# Reading an antibody interface on ThiS

The surface this antibody covers takes in a short helix, the strand and loop leading into it, and a second loop nearby. It belongs to the thiamine biosynthesis protein ThiS from Desulfobacterales, and the binder is an Fv, a pair of variable domains.

Target sequence: MIIQFNGLEETIPRGLTISQLIEFFKEGDPHVIVEQNHRYIYPKDYDKCMVMENDKIEFINPDLGG

Starting design: VH: EVQLVQSGAEVKKPGESLRISCKGSGYTGTSNWITWVRQMPGKGLEWMGRIDIDSSLTNYSPSFQGHVTISADKSISTAYLQWSSLKASDTAMYYCARPDLTRKTLEAYWGQGTLVTVSS VL: DIQMTQSPSSLSASVGDRVTITCRASQSISRFLNWYQQKPGKAPKLLIYAASKLKSGVPSRFSGSGSGTDFTLTISSLQPEDFATYYCQQIYDLLLITFGQGTKVEIK

This is the structural model for those sequences.
């Protein structure tokens, strides 16, 4: 399926949770902040929140050195 | 090293219940996901379903929905496959497997299999 | 449901032969296709992921190609240890993963 990931089109499998998407893209910072369709997703919900077709997903570094 | 150790072979009669297990170790990723695969004697591989051990989020193949239960015990990193009433047609090898999502793979690590024999 | 149709169901070949196995999906699955090798009495082993990427430790005589609906596994020079059954698997829909029915490779 297709999503917008940090402003770029990406093709991913259907059925990933946010937790699985973080691992799938192998982001270096385990403390990324995730927004799905302009909504903040709380870390406790990463395993429960499914990624959907055409979602707008932002992975945000909370600390870029200052 | 990632390891999946399954419970031992089972010989059962029709109508009996059974729960088999798959214990994982050595995994350090952010998702804790186990799949179950059936292989009937002389037949191919059949995906049964999956569970995220941390959240208990579970998905079943329609062919197995309502026929088996997939569950987990997060405290011991173990997934389970359970039948409430076995049938002779449940005779098969059952594998558990775990993905390596950092390499964009699925079923990258496999247990040794559990042979279940159901006969009168 | 995404159905995976594998061809042939079995084949016989000699050591050194080039072997080609095909897998067709009932709808486009992009490049989300894996190939597995299974020897008798053993769990399946992943050979190829993302249609064409060789898993670490797999001999270079194995290769995969294709995208969309048509995929191919090739063994460029068959070795005695390649006697096995091969399965394709789609991972485009993780809510209902499906395998091909398998191809048994026998050595003459």
């Amino acid at each position: 399926m297709i999503i917008q990931f940090n402003g770029l089109e990406e093709t991913i499998p259907r059925g990933l949770t946010i937790s699985q998407l973080i691992e799938f893209f192998k982001e270096g910072d385990p403390h990324v902040i995730v927004e799905q369709n302009h909504r903040y997703i709380y870390p406790k919900d990463y395993d429960k929140c499914m990624v959907m077709e055409n979602d707008k997903i932002e992975f945000i570094n909370p600390d870029l050195g200052g | 090293e990632v390891q999946l150790v399954q419970s031992g072979a089972e010989v059962k009669k029709p109508g009996e219940s059974l729960r088999i297990s798959c214990k994982g170790s050595g995994y350090t990723g952010t998702s804790n996901w186990i799949t179950w695969v059936r292989q009937m004697p002389g037949k191919g591989l059949e995906w049964m379903g999956r569970i995220d051990i941390d959240s208990s989020l579970t998905n079943y193949s329609p062919s197995f929905q309502g026929h088996v239960t997939i569950s987990a015990d997060k405290s011991i990193s173990t997934a389970y496959l359970q039948w409430s009433s076995l049938k002779a047609s449940d005779t098969a090898m059952y594998y558990c497997a775990r993905p390596d999502l950092t390499r964009k793979t699925l079923e990258a690590y496999w247990g040794q299999g559990t042979l279940v024999t159901v006969s009168s | 449901d995404i159905q995976m149709t594998q061809s042939p169901s079995s084949l016989s070949a000699s050591v050194g032969d080039r072997v080609t196995i095909t897998c067709r999906a009932s709808q486009s699955i992009s490049r989300f296709l894996n190939w597995y090798q299974q020897k008798p009495g053993k769990a399946p082993k992943l050979l190829i992921y993302a249609a064409s990427k060789l898993k670490s430790g797999v001999p270079s005589r194995f290769s995969g190609s294709g995208s969309g609906t048509d995929f191919t596994l090739t063994i460029s020079s068959l070795q005695p240890e390649d006697f096995a059954t091969y399965y394709c698997q789609q991972i485009y829909d993780l809510l209902l993963i499906t395998f091909g029915q398998g191809t048994k490779v026998e050595i003459k």

All structures and binding effects here are computed, and none has been measured. Residues are numbered sequentially along each chain, without an antibody numbering scheme. Each variant is made from, and compared with, the best design so far. Its swaps are kept only if it is predicted to bind better.

## Variant 1

Problem: What happens with heavy-chain L101P + K104Q and light-chain D93P?

Solution: The variant is predicted to impair binding severely, and it cannot be placed reliably on the target. Beforehand, heavy-chain Leu101 and Lys104 in CDR-H3 rest against the target helix at Gln20, Glu23 and Phe24, while light-chain Asp93 grazes target Arg14. Prolines restrict the backbone and may distort both loops.

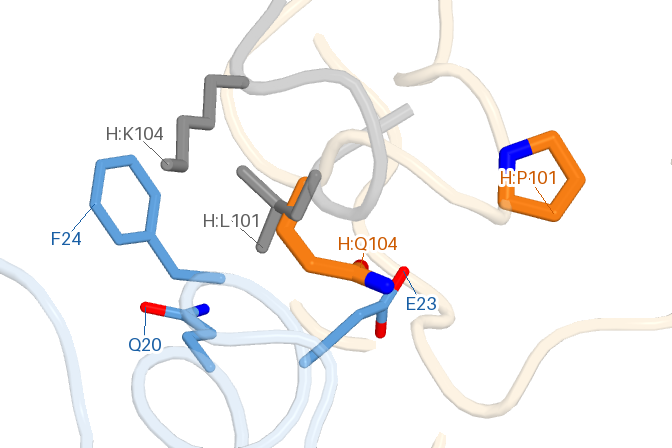
Heavy-chain K104Q + L101P laid onto the earlier pose near target Gln20, Glu23 and Phe24, with old side chains gray, new ones orange and target residues blue. In every panel, a dashed line is a polar contact in that particular model; some don't hold up in repeat predictions, and the text doesn't count them.

## Variant 2

Problem: How does heavy-chain Y27S + L57F + L101P fare?

Solution: Again the swaps are predicted to impair binding greatly, leaving no dependable pose. Serine is probably too short to keep heavy-chain Tyr27's hydrogen bond to target Glu23, while heavy-chain Leu57 has little contact to lose. The recurring L101P is a suspect, though it is never tested alone.

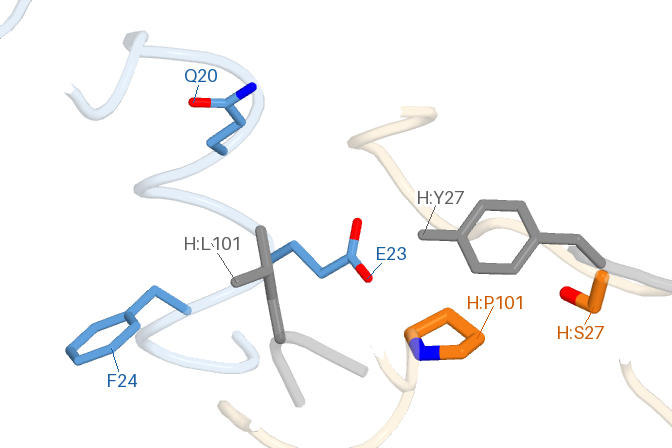
Heavy-chain L101P + Y27S laid onto the earlier pose near target Gln20, Glu23 and Phe24.

## Variant 3

Problem: What does heavy-chain D52N + E107K do?

Solution: This pair is predicted to improve binding and becomes the best design so far. Heavy-chain Asp52, in CDR-H2, holds a negative charge close to target Asp47. Asparagine has a similar shape without the charge and settles against that residue, plausibly relieving repulsion. Heavy-chain position 107 makes no lasting contact either way, but could still contribute.

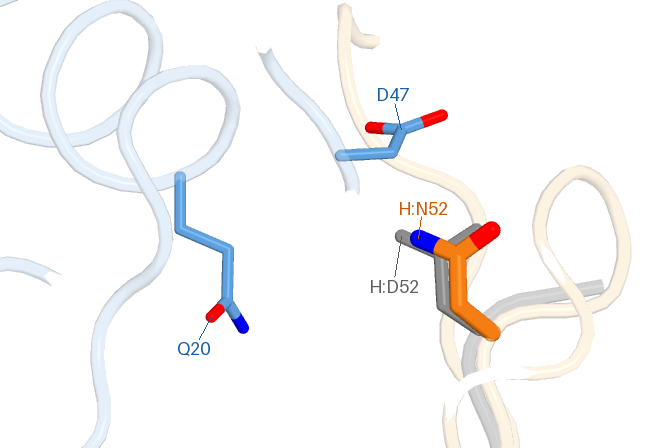
Heavy-chain D52N with target Gln20 and Asp47.

## Variant 4

Problem: What follows from heavy-chain S31F + L57G + D100G and light-chain L94F?

Solution: Together they are predicted to impair binding. Heavy-chain Ser31 fits against the target helix and hydrogen-bonds to its Glu23, whereas phenylalanine makes no stable contact. Light-chain Phe94 keeps the backbone bond to target Arg14 but trades target Pro13 and Gly15 for Gln20. These losses may outweigh removing heavy-chain Asp100's charge from beside target Glu23.

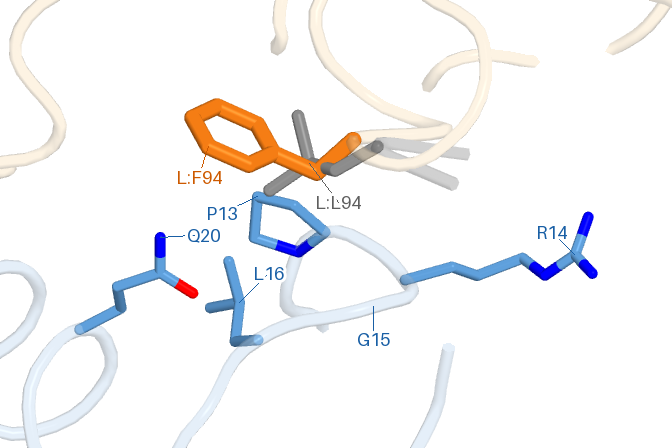
Light-chain L94F with target Pro13, Arg14, Gly15, Leu16 and Gln20.

## Variant 5

Problem: What is the effect of heavy-chain N52T and light-chain Y92F + D93Q?

Solution: The model predicts impaired binding. Without the tyrosine hydroxyl, light-chain Phe92 still touches target Met1 but cannot hydrogen-bond to its backbone. Heavy-chain Thr52 and light-chain Gln93 keep their contacts with target Asp47 and Arg14, respectively. Heavy-chain Ser31 also loses its bond to target Glu23, so lost hydrogen bonds are a plausible cause.

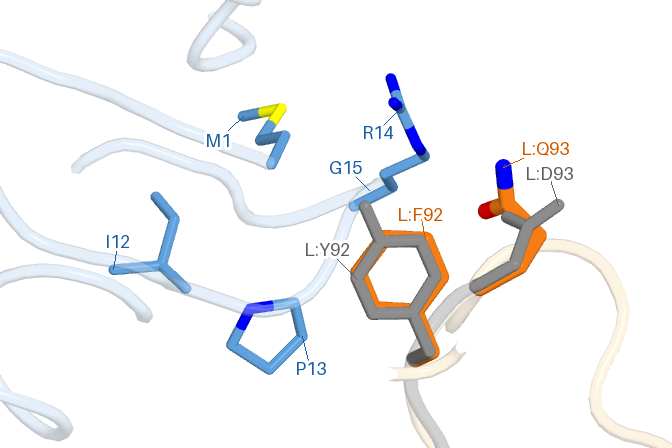
Light-chain Y92F + D93Q with target Met1 and Ile12 through Gly15.

## Variant 6

Problem: How does the design respond to heavy-chain R103H and light-chain F32L + I91P?

Solution: These swaps are predicted to impair binding. The ring of light-chain Phe32, in CDR-L1, spans target Thr11, Ile12, Pro13 and Phe24, but the smaller leucine reaches only Pro13. Heavy-chain His103 gives up arginine's backbone bonds to target Glu23 and Phe24. Either loss could matter, while light-chain position 91 remains marginal.

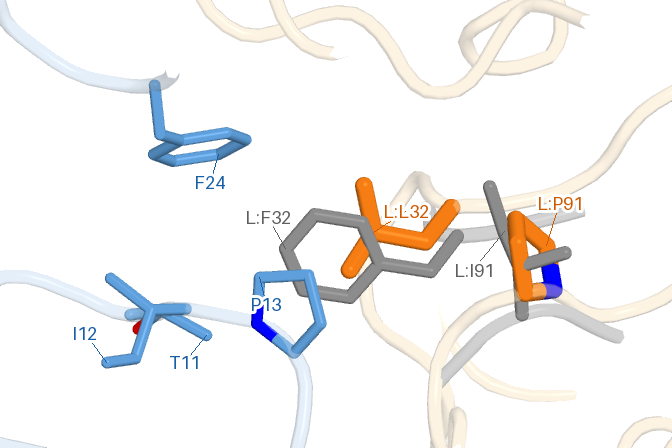
Light-chain F32L + I91P with target Thr11, Ile12, Pro13 and Phe24.

## Variant 7

Problem: What comes of heavy-chain T30I + L101I?

Solution: Predicted binding is essentially unchanged, so neither swap is kept. Heavy-chain Ile30 exchanges threonine's hydrogen bond to the backbone of target Ser19 for broader contact with target Ser19, Ile22 and Glu23. Meanwhile, heavy-chain Ile101 lets go of target Glu23, and heavy-chain Lys104 leaves target Phe24. Gains and losses may cancel.

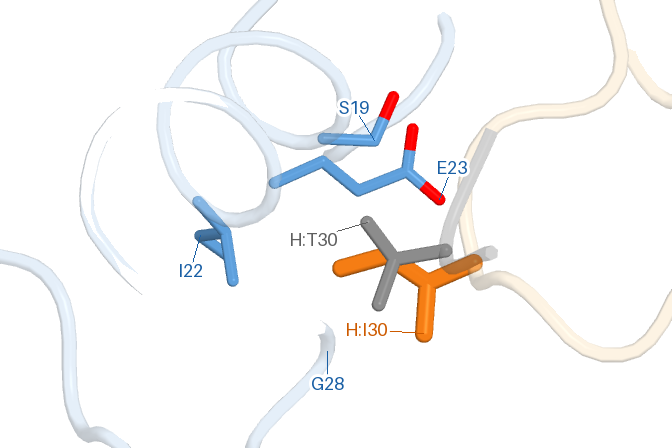
Heavy-chain T30I with target Ser19, Ile22, Glu23 and Gly28.

## Variant 8

Problem: What happens with heavy-chain L101W + K104R and light-chain S30G + L94P?

Solution: A large impairment of binding is predicted, with no trustworthy pose. Tryptophan may be too bulky where heavy-chain Leu101 meets the target helix. Light-chain Leu94 lies along the target loop and bonds backbone to backbone with its Arg14, an arrangement that proline, lacking an amide hydrogen, could upset.

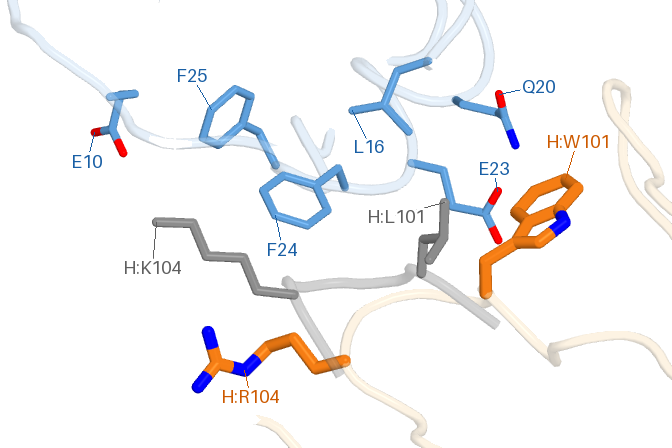
Heavy-chain L101W + K104R laid onto the earlier pose near target Glu10, Gln20, Glu23, Phe24 and Phe25.

## Variant 9

Problem: How does heavy-chain S31T + L57F compare?

Solution: The pair is predicted to leave binding about the same and is set aside. Heavy-chain Thr31 retains a hydroxyl and the hydrogen bond to target Glu23. Heavy-chain Phe57 lies against target Thr17, Lys48 and Met50, which leucine only skims, but heavy-chain Thr30 loses its bond to target Ser19. Extra contact need not bring a net gain.

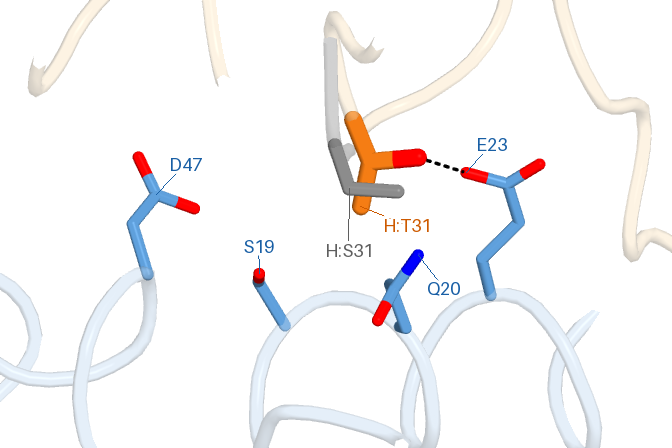
Heavy-chain S31T with target Ser19, Gln20, Glu23 and Asp47.

## Variant 10

Problem: What does heavy-chain W33F + P99L + L101I do?

Solution: It is predicted to improve binding, and all three swaps carry forward. Heavy-chain Phe33 keeps tryptophan's contacts with target Thr17 and Gln20. Heavy-chain Ile101 moves from target Gln20 and Glu23 to Phe24, a good hydrophobic partner that heavy-chain Thr102 and Arg103 also now touch. Heavy-chain Leu99 stays off the target, but replacing proline may let CDR-H3 settle differently. The gain comes despite lost hydrogen bonds to target Glu23.

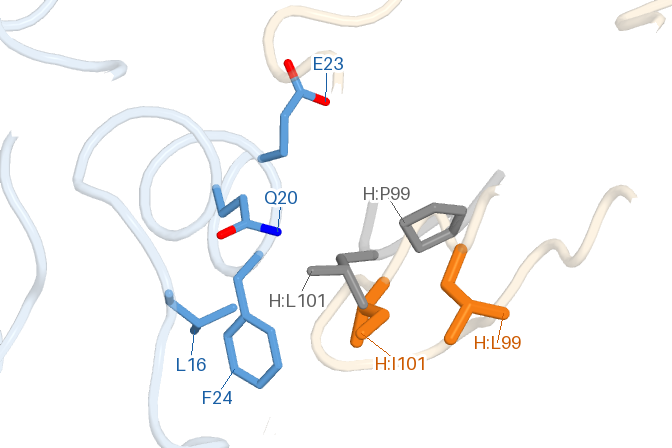
Heavy-chain L101I + P99L with target Leu16, Gln20, Glu23 and Phe24.

## Variant 11

Problem: What follows from heavy-chain S31V and light-chain F32E?

Solution: Binding is predicted to be impaired. Heavy-chain Val31 loses serine's close fit against target Ser19 and Gln20. Light-chain Glu32 only brushes target Pro13, abandoning the patch that phenylalanine covers. A charged side chain probably suits that largely nonpolar surface poorly, and light-chain Tyr92 also loses its bond to target Met1.

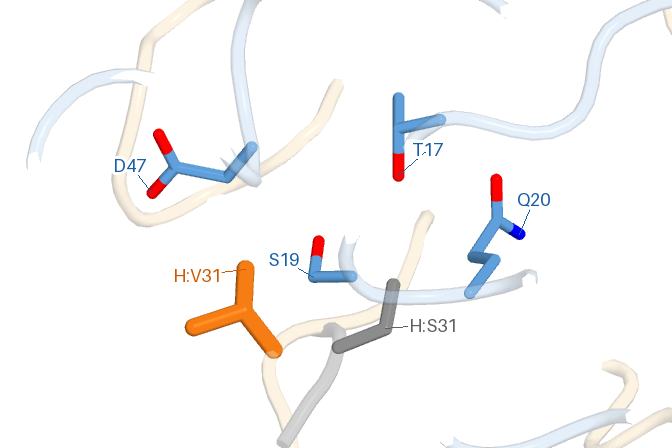
Heavy-chain S31V with target Thr17, Ser19, Gln20 and Asp47.

## Variant 12

Problem: What is the effect of heavy-chain T30I + D54E + D100V and light-chain R31S?

Solution: This combination is predicted to improve binding and becomes the best design so far. Heavy-chain Ile30 spreads over target Ser19, Ile22, Glu23 and Gly28, and heavy-chain Val100 adds uncharged contact with Glu23. Heavy-chain Glu54 rests against target Asp47, its longer side chain perhaps letting the like charges separate. Heavy-chain Ser31 and Asn32 gain hydrogen bonds to target Glu23 and Asp47, respectively, while light-chain position 31 stays off the target. T30I also appears in the neutral variant 7, so its value may depend on context.

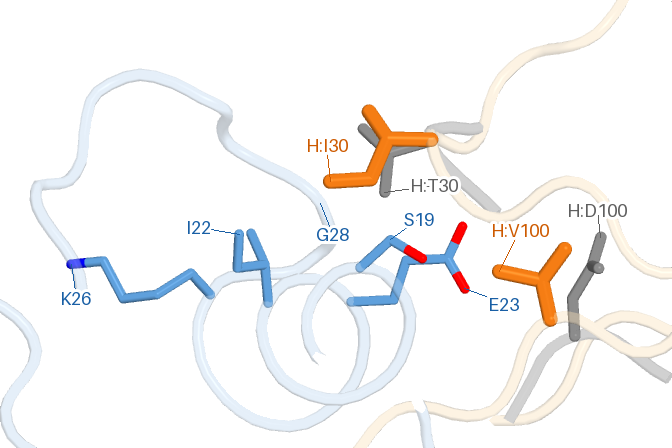
Heavy-chain T30I + D100V with target Ser19, Ile22, Glu23, Lys26 and Gly28.

## Variant 13

Problem: How do heavy-chain G29H + I30P and light-chain D93G + L95I fare?

Solution: They are predicted to impair binding sharply. Heavy-chain Pro30 loses isoleucine's hold on the target helix, and the neighboring hydrogen bonds to target Glu23 and Asp47 vanish, suggesting that CDR-H1 shifts. Light-chain Gly93 forfeits aspartate's salt bridge to target Arg14, and light-chain Ile95 trades that arginine for target Met50.

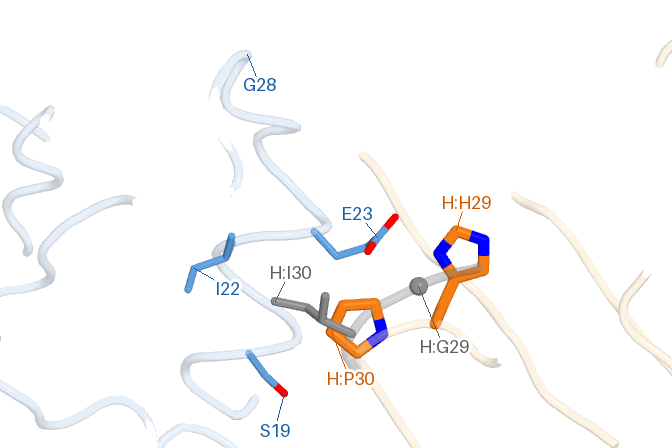
Heavy-chain I30P + G29H with target Ser19, Ile22, Glu23 and Gly28.

## Variant 14

Problem: What comes of heavy-chain N32S + R103E and light-chain Y92R + L94P?

Solution: The set is predicted to impair binding severely, and the pose becomes uncertain. Heavy-chain Arg103 forms a salt bridge with target Glu10, which glutamate would be expected to repel. Light-chain Tyr92 and Leu94 both bond to the backbone of target Arg14, and heavy-chain Asn32 bonds to target Asp47. With so many anchors altered, no single swap can be blamed.

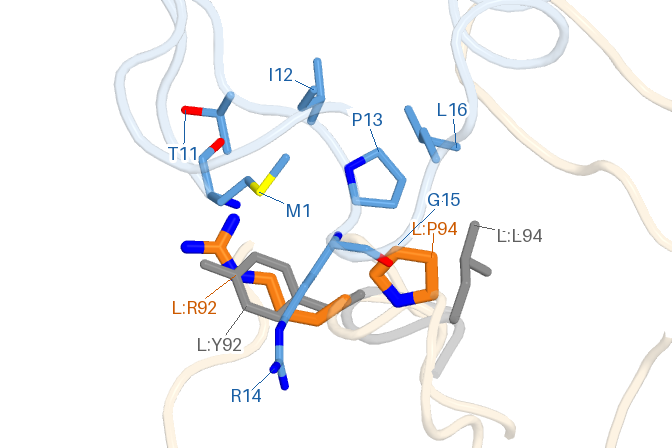
Light-chain L94P + Y92R laid onto the earlier pose near target Met1 and Thr11 through Leu16.

## Variant 15

Problem: What happens with heavy-chain I30T + E54D + K104P and light-chain I97L?

Solution: The prediction is impaired binding. Heavy-chain Thr30 regains its bond to target Ser19 but loses isoleucine's broad coverage of the helix. The shorter heavy-chain Asp54 hardly reaches target Asp47, and heavy-chain Asn52 loses contacts there too. The other swapped positions have little or no contact, which points tentatively to these two reversions.

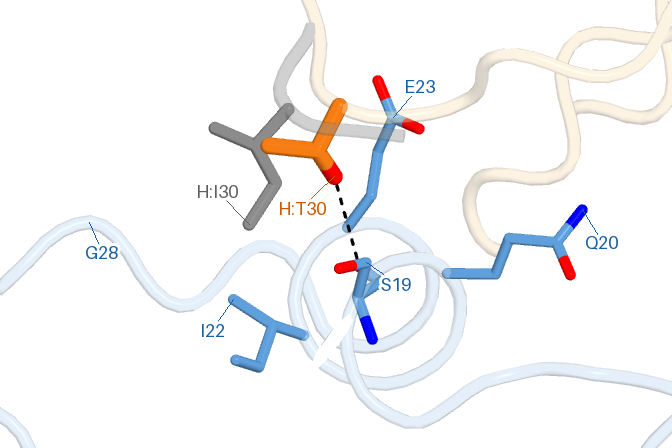
Heavy-chain I30T with target Ser19, Gln20, Ile22, Glu23 and Gly28.

## Variant 16

Problem: What does heavy-chain S55D + T105Y do?

Solution: It is predicted to impair binding. Heavy-chain Ser55 hydrogen-bonds to the backbone of target Asp47. Aspartate loses that bond, brings in a like charge and touches only target Lys48. Heavy-chain Tyr105 merely skims target Glu27, while heavy-chain Thr102 loses its hydrogen bond there, so either swap could be costly.

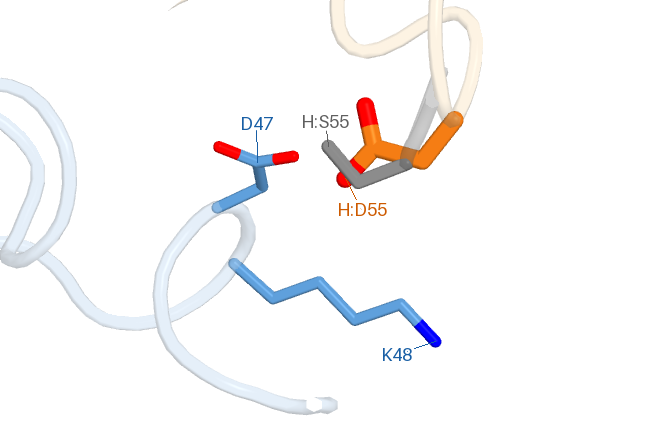
Heavy-chain S55D with target Asp47 and Lys48.

## Variant 17

Problem: How does heavy-chain S55Y + R103D + K104H + T105Y compare?

Solution: These swaps are predicted to impair binding. Heavy-chain Asp103 keeps the backbone bond to target Phe24 but loses arginine's salt bridge to target Glu10 and contact with Phe25. Heavy-chain Tyr55 bonds to the backbone of target Lys44 instead of Asp47. New contact between heavy-chain Tyr105 and target Glu27 apparently does not compensate.

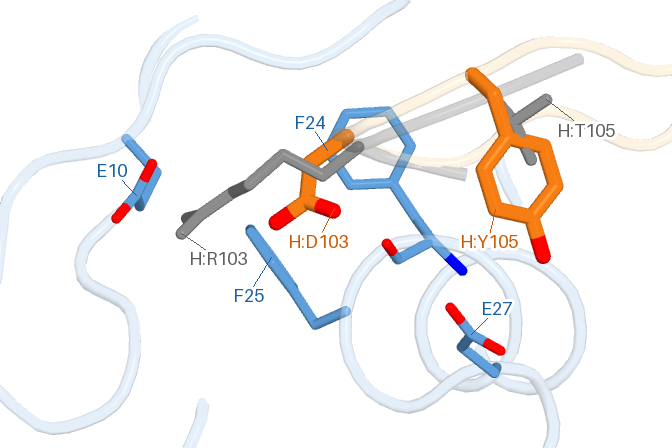
Heavy-chain R103D + T105Y with target Glu10, Phe24, Phe25 and Glu27.

## What this target wants

The best design overall is variant 12, which is predicted to bind far better than the start and has a confidently modelled interface. It carries heavy-chain T30I + W33F + D52N + D54E + P99L + D100V + L101I + E107K and light-chain R31S.

Final design: VH: EVQLVQSGAEVKKPGESLRISCKGSGYTGISNFITWVRQMPGKGLEWMGRINIESSLTNYSPSFQGHVTISADKSISTAYLQWSSLKASDTAMYYCARLVITRKTLKAYWGQGTLVTVSS VL: DIQMTQSPSSLSASVGDRVTITCRASQSISSFLNWYQQKPGKAPKLLIYAASKLKSGVPSRFSGSGSGTDFTLTISSLQPEDFATYYCQQIYDLLLITFGQGTKVEIK

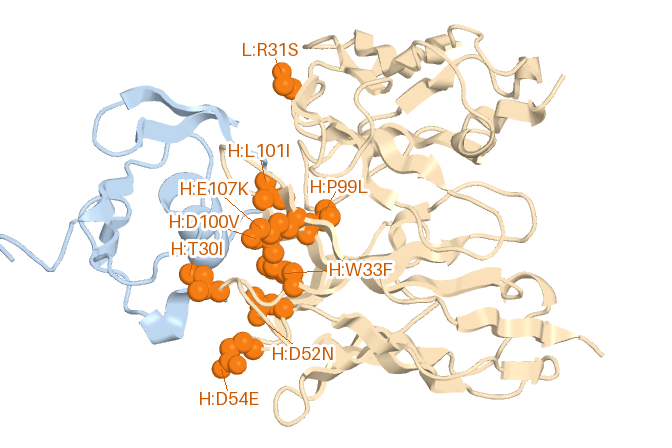
The final complex, with the target pale blue, the binder pale orange and side chains that differ from the start as orange spheres.

Because the swaps come in groups, each preference is an inference. Along the target helix, the predictions favor branched hydrophobic side chains at heavy-chain 30, 100 and 101, an aromatic ring at 33, and a small hydroxyl at 31 for target Glu23. Heavy-chain Arg103 suits both target Glu10 and the nearby phenylalanines. Around target Asp47, they favor neutral hydrogen-bonding residues at heavy-chain 32, 52 and 55, with glutamate over aspartate at 54.

On the light chain, they favor Phe32 over the patch around target Pro13, Tyr92 and Leu94 bonding to the backbone of target Arg14, and Asp93 pairing with its charge.

The predictions argue against acids at heavy-chain 52, 55 and 103, nonpolar side chains at heavy-chain 31, and loss of the ring at light-chain 32. The steepest predicted losses accompany proline at heavy-chain 30 or 101 or light-chain 94, where the binder's loops lie directly against the target.